# A nanobody against a Giardia ankyrin repeat protein

## The target surface

The surface that this nanobody covers is made of short helices and the loops beside them, on an ankyrin repeat protein from Giardia intestinalis. Nothing here has been tested at the bench: the structures and all changes in binding are computed.

The target sequence, possibly one domain of a larger protein: MWAAENNHIACVKLLLGKEDRMQANDNTTALMRAAYRGHTECVRLLVEKEDGMQDSNGWTALMFAVYQNNIKCVRLLKEKEKNLKTTCELFRYPPGSTALDIAKRMDYTDIVSILRK

The starting nanobody: QVQLQESGGGLVQAGGSLRLSCAASGRTFSLGAIGWFRQAPGKEREFVATVDLYFGDTVYADFVKGRFTLSRDNAKNMVYLQMNSLKPEDTAVYYCGASGGLSPSRSPSFYDYWGQGTQVTVSS

The two are predicted to dock like this:
């Protein structure tokens, strides 16, 4: 069921790939893009199909949501992805980094609290 | 580890257009964002526009208001600033900066690597 929510047009654009596809890495998913951009309803729609997926650097949708401080998306993604680890150095994060490690380095204390629960 | 080189500056009449290029080399796969800043004589470096390299999200300074467009070509390690409807107050040295972080930032301190700049001069 496709919702007629305020996020509907943005979610359709993500699913259709209408936004700039300047591919910085392989294997990014619509869930990762939605989590990065804070499109909470898109995350809710996509999480059951795409949860647990990692891009070519081992980044998950949860990690992108944490990096962007998208707290609502973090809550939706944390249970299935919080223990997944990156596989390559990317940005300033070594391989083996978790979403919690990213939250700590970014000093996002609310997210740190959420991920420790 | 990352070198940046701007090009495309020059002299143009008001109302004209220029396309600036920022060429990145070195460990470019580790970059998360590239932005443009400008500095007129006697002024502080001013944010113009930035783009995250993963998802293509752009942020523009308020004064840009549709006159400038950022684009990128990741395969060529290039970021472009198309500058239309140029005004004399756009006269400045334009710098590109790059960061390993993903989030587009208006702050120069976010950017770890800088080019040497390209002069843009807009005559009335």
């Amino acid at each position: 069921m496709w919702a007629a929510e305020n996020n509907h047009i943005a979610c359709v654009k993500l699913l259709l790939g209408k936004e700039d596809r300047m591919q910085a890495n392989d294997n990014t998913t619509a869930l990762m893009r939605a989590a990065y951009r804070g499109h909470t309803e898109c995350v809710r729609l996509l999480v059951e199909k795409e949860d647990g997926m990692q891009d070519s650097n081992g980044w998950t949708a949860l990690m992108f949501a944490v990096y962007q401080n998208n707290i609502k998306c973090v809550r939706l993604l944390k249970e299935k992805e919080k223990n997944l680890k990156t596989t390559c150095e990317l940005f300033r994060y070594p391989p083996g980094s978790t979403a919690l490690d990213i939250a700590k380095r970014m000093d996002y204390t609310d997210i740190v609290s959420i991920l420790r629960k | 580890q990352v070198q940046l080189q701007e090009s495309g500056g020059g002299l143009v009449q008001a109302g004209g257009s220029l396309r600036l290029s920022c060429a990145a080399s070195g460990r470019t796969f580790s970059l998360g964002a590239i932005g443009w800043f400008r500095q007129a004589p006697g002024k502080e470096r001013e944010f113009v526009a930035t783009v995250d390299l993963y998802f293509g999200d752009t942020v523009y300074a308020d004064f840009v208001k549709g006159r400038f467009t950022l684009s990128r070509d990741n395969a060529k390690n290039m970021v472009y600033l198309q500058m239309n409807s140029l005004k004399p107050e756009d006269t400045a040295v334009y710098y590109c900066g790059a960061s390993g972080g993903l989030s587009p930032s208006r702050s120069p301190s976010f950017y770890d690597y800088w080019g040497q700049g390209t002069q843009v001069t807009v005559s009335s």

The target's helices present Met32, Arg33, Tyr36, Arg37, Phe64, Tyr67 and Gln68. Its loops add the stretch from Glu19 to Gln23, along with Asp26, Thr28, Asp55, Asn57, Leu90, Phe91 and Arg92.

Residues are numbered sequentially along each chain, without an antibody numbering scheme. Each variant is compared with the parent sequence, the best design up to that point. The starting nanobody cannot be placed on the target with confidence, so we begin with no reliable contacts.

## CDR2 and its neighbouring loops

The first variant combines Gly32Ala in the binder's CDR1 with Asp52His and Phe55Leu in CDR2, and predicted affinity decreases. The mutations add a methyl group, remove a negative charge and replace an aromatic ring with a branched chain. Neither parent nor variant has a dependable pose, so no contact accounts for the loss.

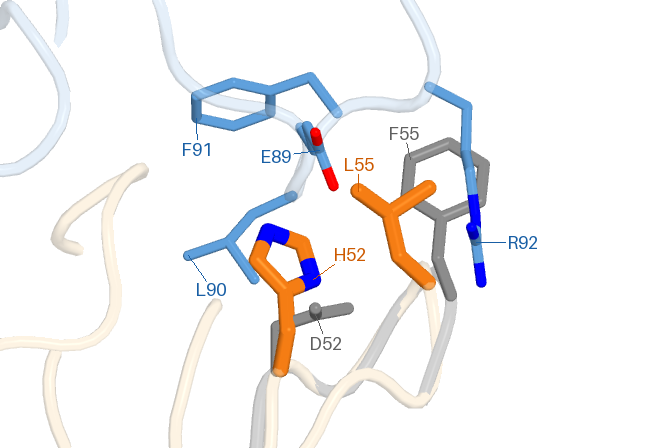
Phe55Leu and Asp52His near target Glu89, Leu90, Phe91 and Arg92, with the old binder laid onto the new pose; old side chains are gray, new ones orange and target residues blue. Dashes in these pictures mark polar contacts in a single prediction; the text goes by what most predictions agree on, which may be fewer bonds.

With Phe29His in CDR1 and Asp52Ser and Tyr54Lys in CDR2, the modelled interaction is essentially unchanged. The loops become more positive, yet their placement stays uncertain. The mutations could each be neutral or could cancel, and none is kept.

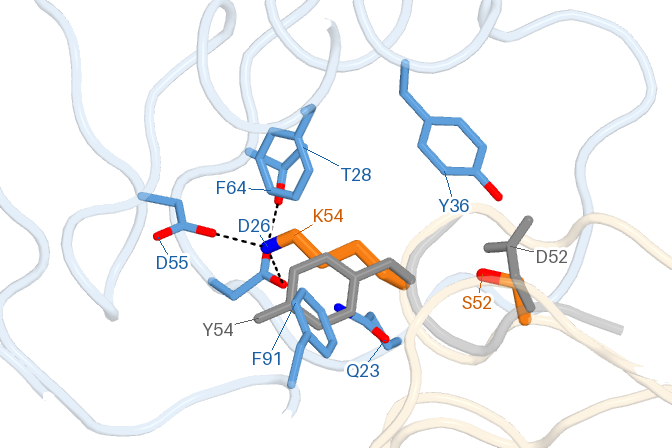
Tyr54Lys and Asp52Ser, with target Asp26, Thr28, Tyr36, Asp55 and Phe64.

Tyr54Arg alone makes the modelled interaction weaker. Arginine offers a flexible, positively charged side chain in place of a ring, but without a trustworthy pose we cannot say what either residue faces.

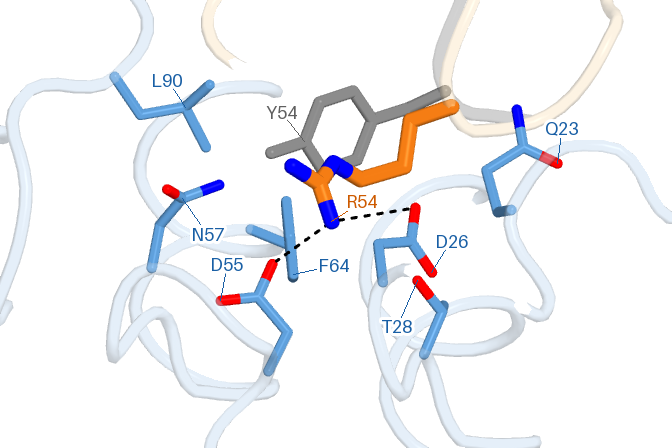
Tyr54Arg, with target Asp26, Thr28, Asp55, Asn57 and Phe64.

Predicted affinity decreases when Phe55Lys in CDR2 accompanies Leu102Met and Ser103Gly in CDR3. A charge replaces a hydrophobic ring, and CDR3 probably becomes more flexible. The complex remains ill defined, and the loss belongs to the set as a whole.

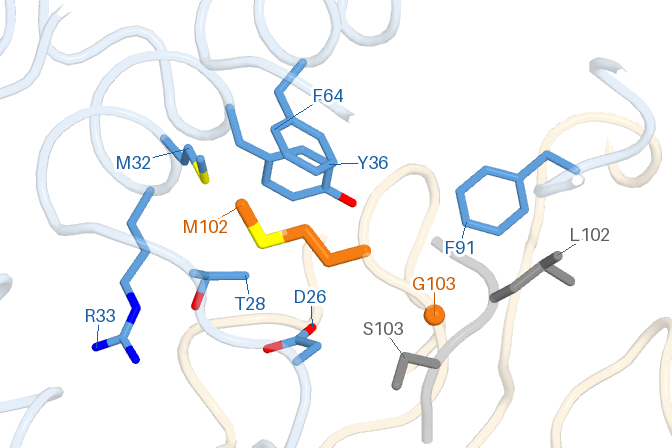
Leu102Met and Ser103Gly near target Met32, Arg33, Tyr36, Phe64 and Phe91, with the old binder laid onto the new pose.

Combining Tyr54Asn and Phe55Asp with Gly100Phe in CDR3 gives a weaker modelled interaction. CDR2 loses two adjacent rings while CDR3 gains one, and no reliable pose shows which change matters.

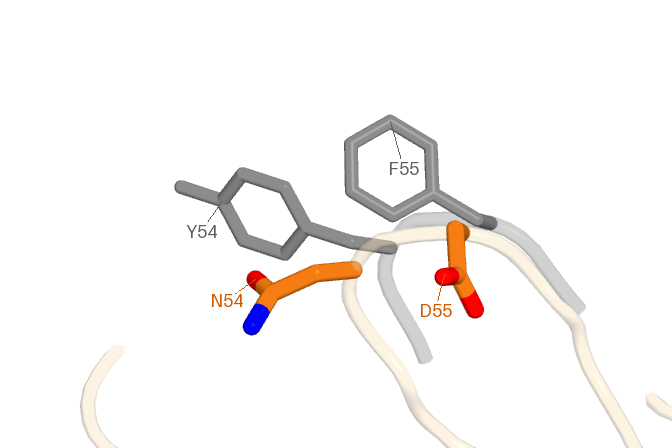
Tyr54Asn and Phe55Asp, with the old binder laid onto the new pose and no target residue close enough to draw.

## Positions 53 and 54 of the binder

Tyr54Trp decreases predicted affinity. Tryptophan keeps the aromatic character and enlarges the ring system, but the nanobody still finds no well-defined place on the target.

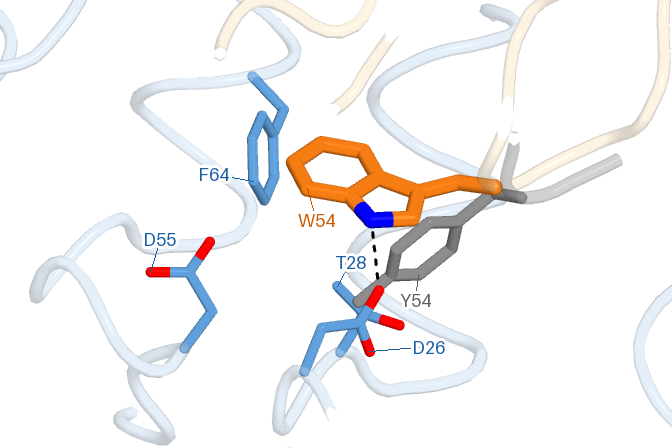
Tyr54Trp near target Asp26, Thr28, Asp55 and Phe64, with the old binder laid onto the new pose.

For Tyr54Asn, now made by itself, the modelled interaction gets weaker. This small polar amide is thus unfavorable even without the accompanying changes at positions 55 and 100, although there are no reliable contacts to say why.

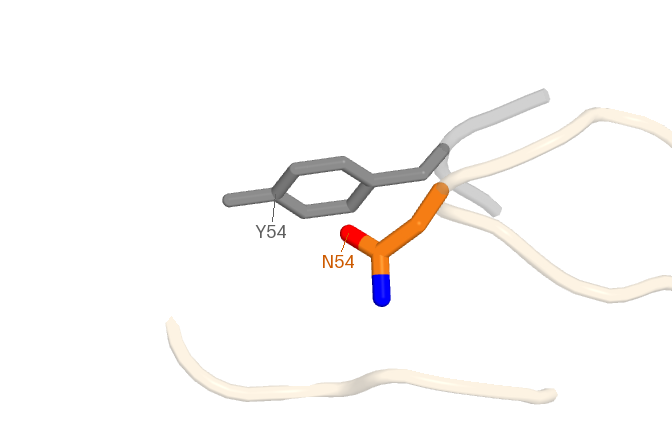
Tyr54Asn, with the old binder laid onto the new pose and no target residue within drawing range.

Under Tyr54Ile, predicted affinity decreases. Isoleucine supplies hydrophobic bulk with neither ring nor hydroxyl, and the placement remains unresolved.

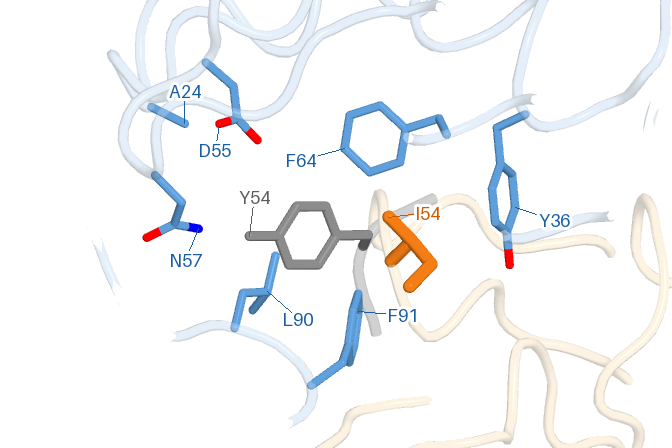
Tyr54Ile, with target Tyr36, Asp55, Asn57, Phe64, Leu90 and Phe91.

One position earlier, Leu53Trp leaves the modelled interaction weaker. The much larger side chain produces no convincing pose, so the structure offers no explanation.

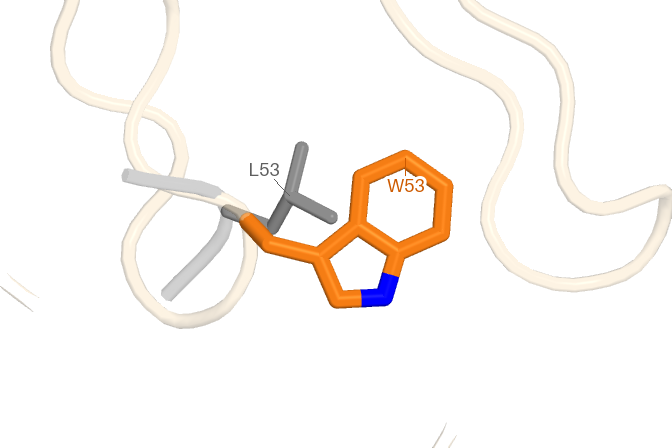
Leu53Trp, with no target residue near enough to be drawn.

Tyr54Gln decreases predicted affinity. Glutamine reaches farther than asparagine with the same amide group, yet the complex is still uncertain. All these comparisons deserve caution, since they involve designs that have no settled pose. The starting nanobody remains the parent sequence.

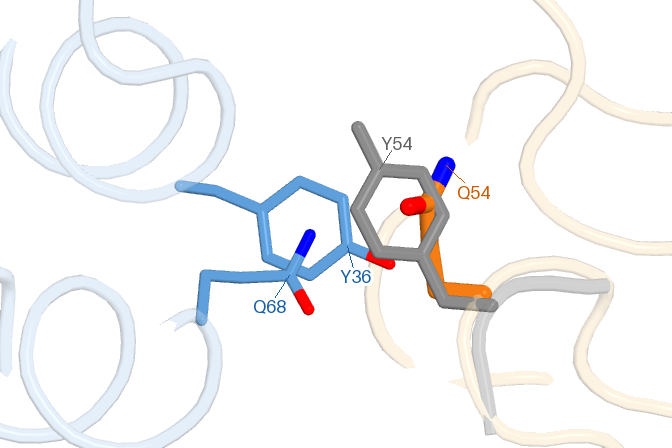
Tyr54Gln near target Tyr36 and Gln68, with the old binder laid onto the new pose.

## CDR2 and CDR3

The next variant joins Asp52Asn in CDR2 with Gly100Leu and Ser103Gly in CDR3, and the modelled interaction gets stronger. A confident pose now appears. The binder's Asn52 forms a hydrogen bond with target Tyr36. Its Leu100 lightly brushes target Phe91 and Arg92, while Gly103 lies at the edge of contact with target Tyr36 and Tyr67.

Asparagine retains roughly the shape of aspartate, but loses the charge and can donate hydrogen bonds. The CDR3 mutations move a glycine along the loop, which may change the shapes it can adopt. These are possibilities only: no variant isolates any of the three, and Ser103Gly has already appeared in an unfavorable combination. All three enter the parent sequence.

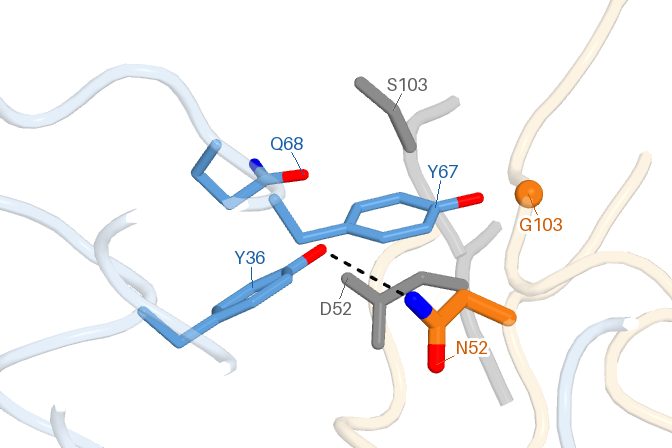
Ser103Gly and Asp52Asn, with target Tyr36, Tyr67 and Gln68.

Asp57Glu in CDR2 leaves predicted affinity about where it was. The binder's Asp57 rests against target Tyr36, hydrogen bonds to it and forms a salt bridge with target Arg37. It also sits near the like charge of target Asp20. Glutamate, longer by one methylene, preserves the Tyr36 contacts but loses both the salt bridge and the close approach to Asp20. The lost attraction and the relieved repulsion may offset each other. The parent sequence keeps Asp57.

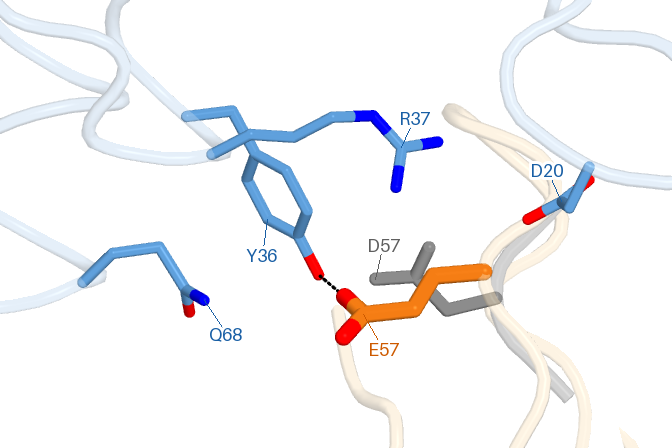
Asp57Glu, with target Asp20, Tyr36, Arg37 and Gln68.

With Ser99Glu in CDR3, predicted affinity decreases sharply. The binder's Ser99 forms a hydrogen bond with target Arg92, so glutamate might seem a natural way to gain a salt bridge. Instead, the complex loses its defined pose. Perhaps the base of the loop has room only for a short side chain, or cannot accommodate a charge. Opposite charges help only when the geometry lets them meet, and Ser99 stays.

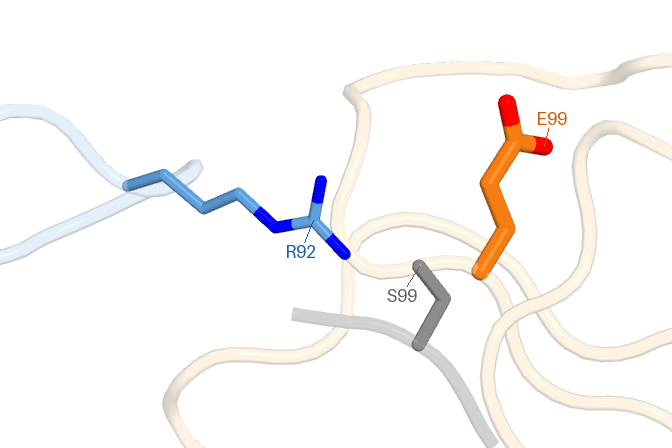
Ser99Glu beside target Arg92.

## The CDR2 tip and its surroundings

Tyr54Arg, made this time in the current parent sequence, increases predicted affinity. The binder's Tyr54 lies against target Thr28, Phe64, Leu90 and Phe91, and hydrogen bonds to target Asp55. Arg54 keeps contact with Phe91, leans on target Asp26 and forms salt bridges with both Asp26 and Asp55. The pose shifts, and the binder's Val51 loses its contact with target Met22.

Arginine seems suited to this boundary between hydrophobic and acidic surface, since its long chain can lie along a ring while its charged end reaches the carboxylates. Yet the same mutation is unfavorable in the starting nanobody. A reasonable inference is that it helps only once the mutations at positions 52, 100 and 103 have established a pose that brings it near those acids. Arg54 is carried forward.

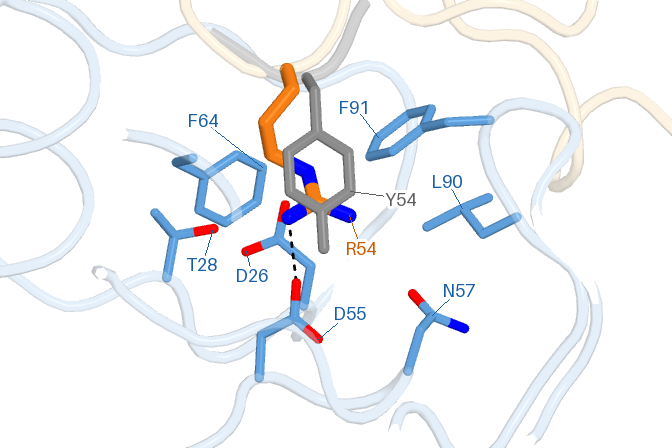
Tyr54Arg, with target Asp26, Thr28, Asp55, Phe64, Leu90 and Phe91.

Gly56Phe makes the modelled interaction much stronger. The binder's Gly56 has no consistent contact with the target, and Phe56 only grazes target Arg37, which is too little to explain so large a gain. Replacing glycine restricts the backbone, so the mutation may steady the CDR2 tip and help its neighbours hold their contacts, but this is conjecture. Phe56 joins the parent sequence.

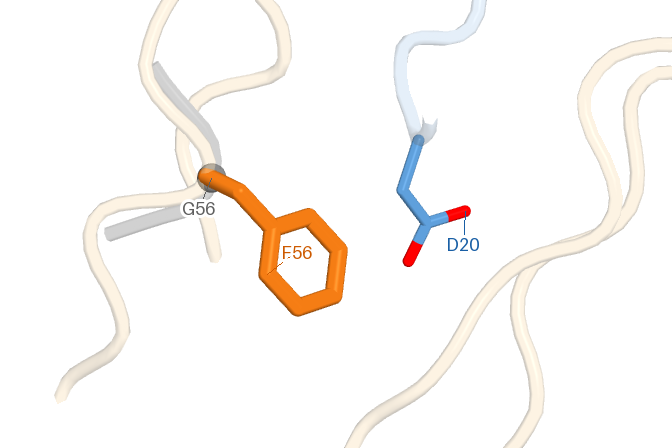
Gly56Phe, with target Asp20.

The modelled interaction becomes far weaker with Phe55Tyr. The binder's Phe55 nestles against target Arg33, Tyr36 and Phe64, while its backbone forms a hydrogen bond with target Arg37. Tyrosine adds only a hydroxyl, yet the nanobody can no longer be placed reliably. The ring probably occupies a snug site where the hydroxyl either collides with the target or is buried without a partner. Phe55 is retained.

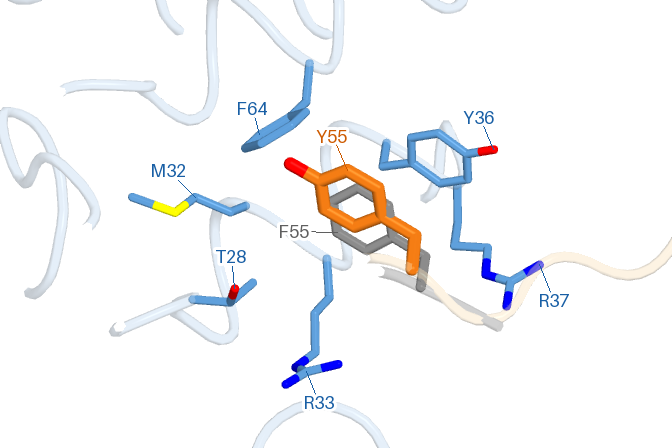
Phe55Tyr among target Met32, Arg33, Tyr36, Arg37 and Phe64, with the variant laid onto the earlier design's pose.

When Phe55Asn and Asp57Glu in CDR2 are combined with Leu102Phe in CDR3, predicted affinity decreases steeply. No dependable pose survives. Asparagine removes the ring that lies against target Arg33, Tyr36 and Phe64, and glutamate lengthens the side chain that pairs with target Arg37. Phenylalanine adds bulk where the binder's Leu102 fits among target Phe64, Tyr67 and Phe91.

Asp57Glu alone is about neutral in an earlier parent sequence, so suspicion falls on the two hydrophobic positions, although their effects cannot be separated. None of the three mutations is kept.

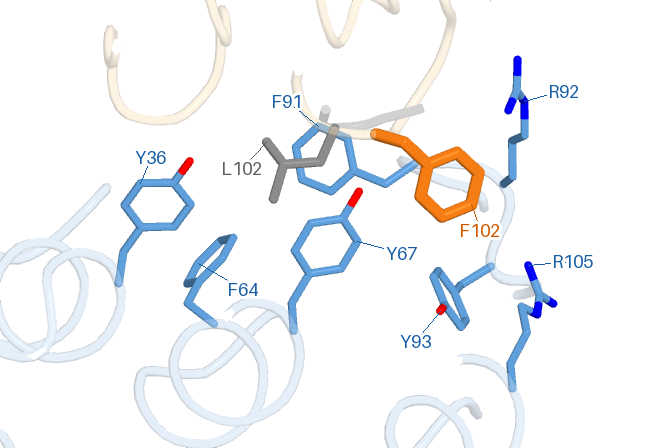
Leu102Phe among target Tyr36, Phe64, Tyr67, Phe91 and Arg92, with the variant laid onto the earlier design's pose.

## The whole interface

The best design is the Gly56Phe variant, which also carries Asp52Asn, Tyr54Arg, Gly100Leu and Ser103Gly. It has a confidently modelled interface and a far higher predicted affinity than the starting nanobody.

Its sequence is: QVQLQESGGGLVQAGGSLRLSCAASGRTFSLGAIGWFRQAPGKEREFVATVNLRFFDTVYADFVKGRFTLSRDNAKNMVYLQMNSLKPEDTAVYYCGASLGLGPSRSPSFYDYWGQGTQVTVSS

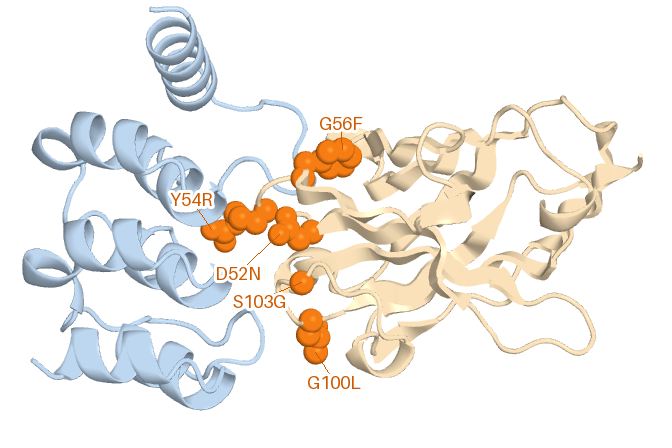
The final complex, with the target in pale blue, the binder in pale orange and the side chains that differ from the start as orange spheres.

The predictions favor a hydrophobic core in which the binder's Phe55 and Leu102 both meet target Phe64 and cover the aromatic residues around it. Beside this core, they favor a long, positive side chain at binder position 54, where arginine pairs with target Asp26 and Asp55 despite the nearby positive charge of target Arg21. Phenylalanine is strongly preferred to glycine at position 56, though it makes little direct contact.

Polar groups surround the core. The binder's Asn52 and Asp57 hydrogen bond to target Tyr36, with Asp57 also reaching Arg37, and the backbone of its Gly103 bonds to target Tyr67. Target Arg92 is held by the binder's Ser99, the backbone of Phe110 and a salt bridge from Asp112. At the target's Asp20 to Met22 loop, the binder's Leu53 rests on Met22, framework Arg72 pairs with Asp20, and framework Asn74 bonds to the backbone. Phe110, Asp112 and these framework residues are untested by mutation.

The predictions therefore favor keeping phenylalanine at 55, a small polar residue at 99, an acid at 57 and, more tentatively, leucine at 102, with Asn52, Leu100 and Gly103 retained as a set. They argue against tyrosine at 55, glutamate at 99, and dismissing a mutation on the strength of a design that has no settled pose.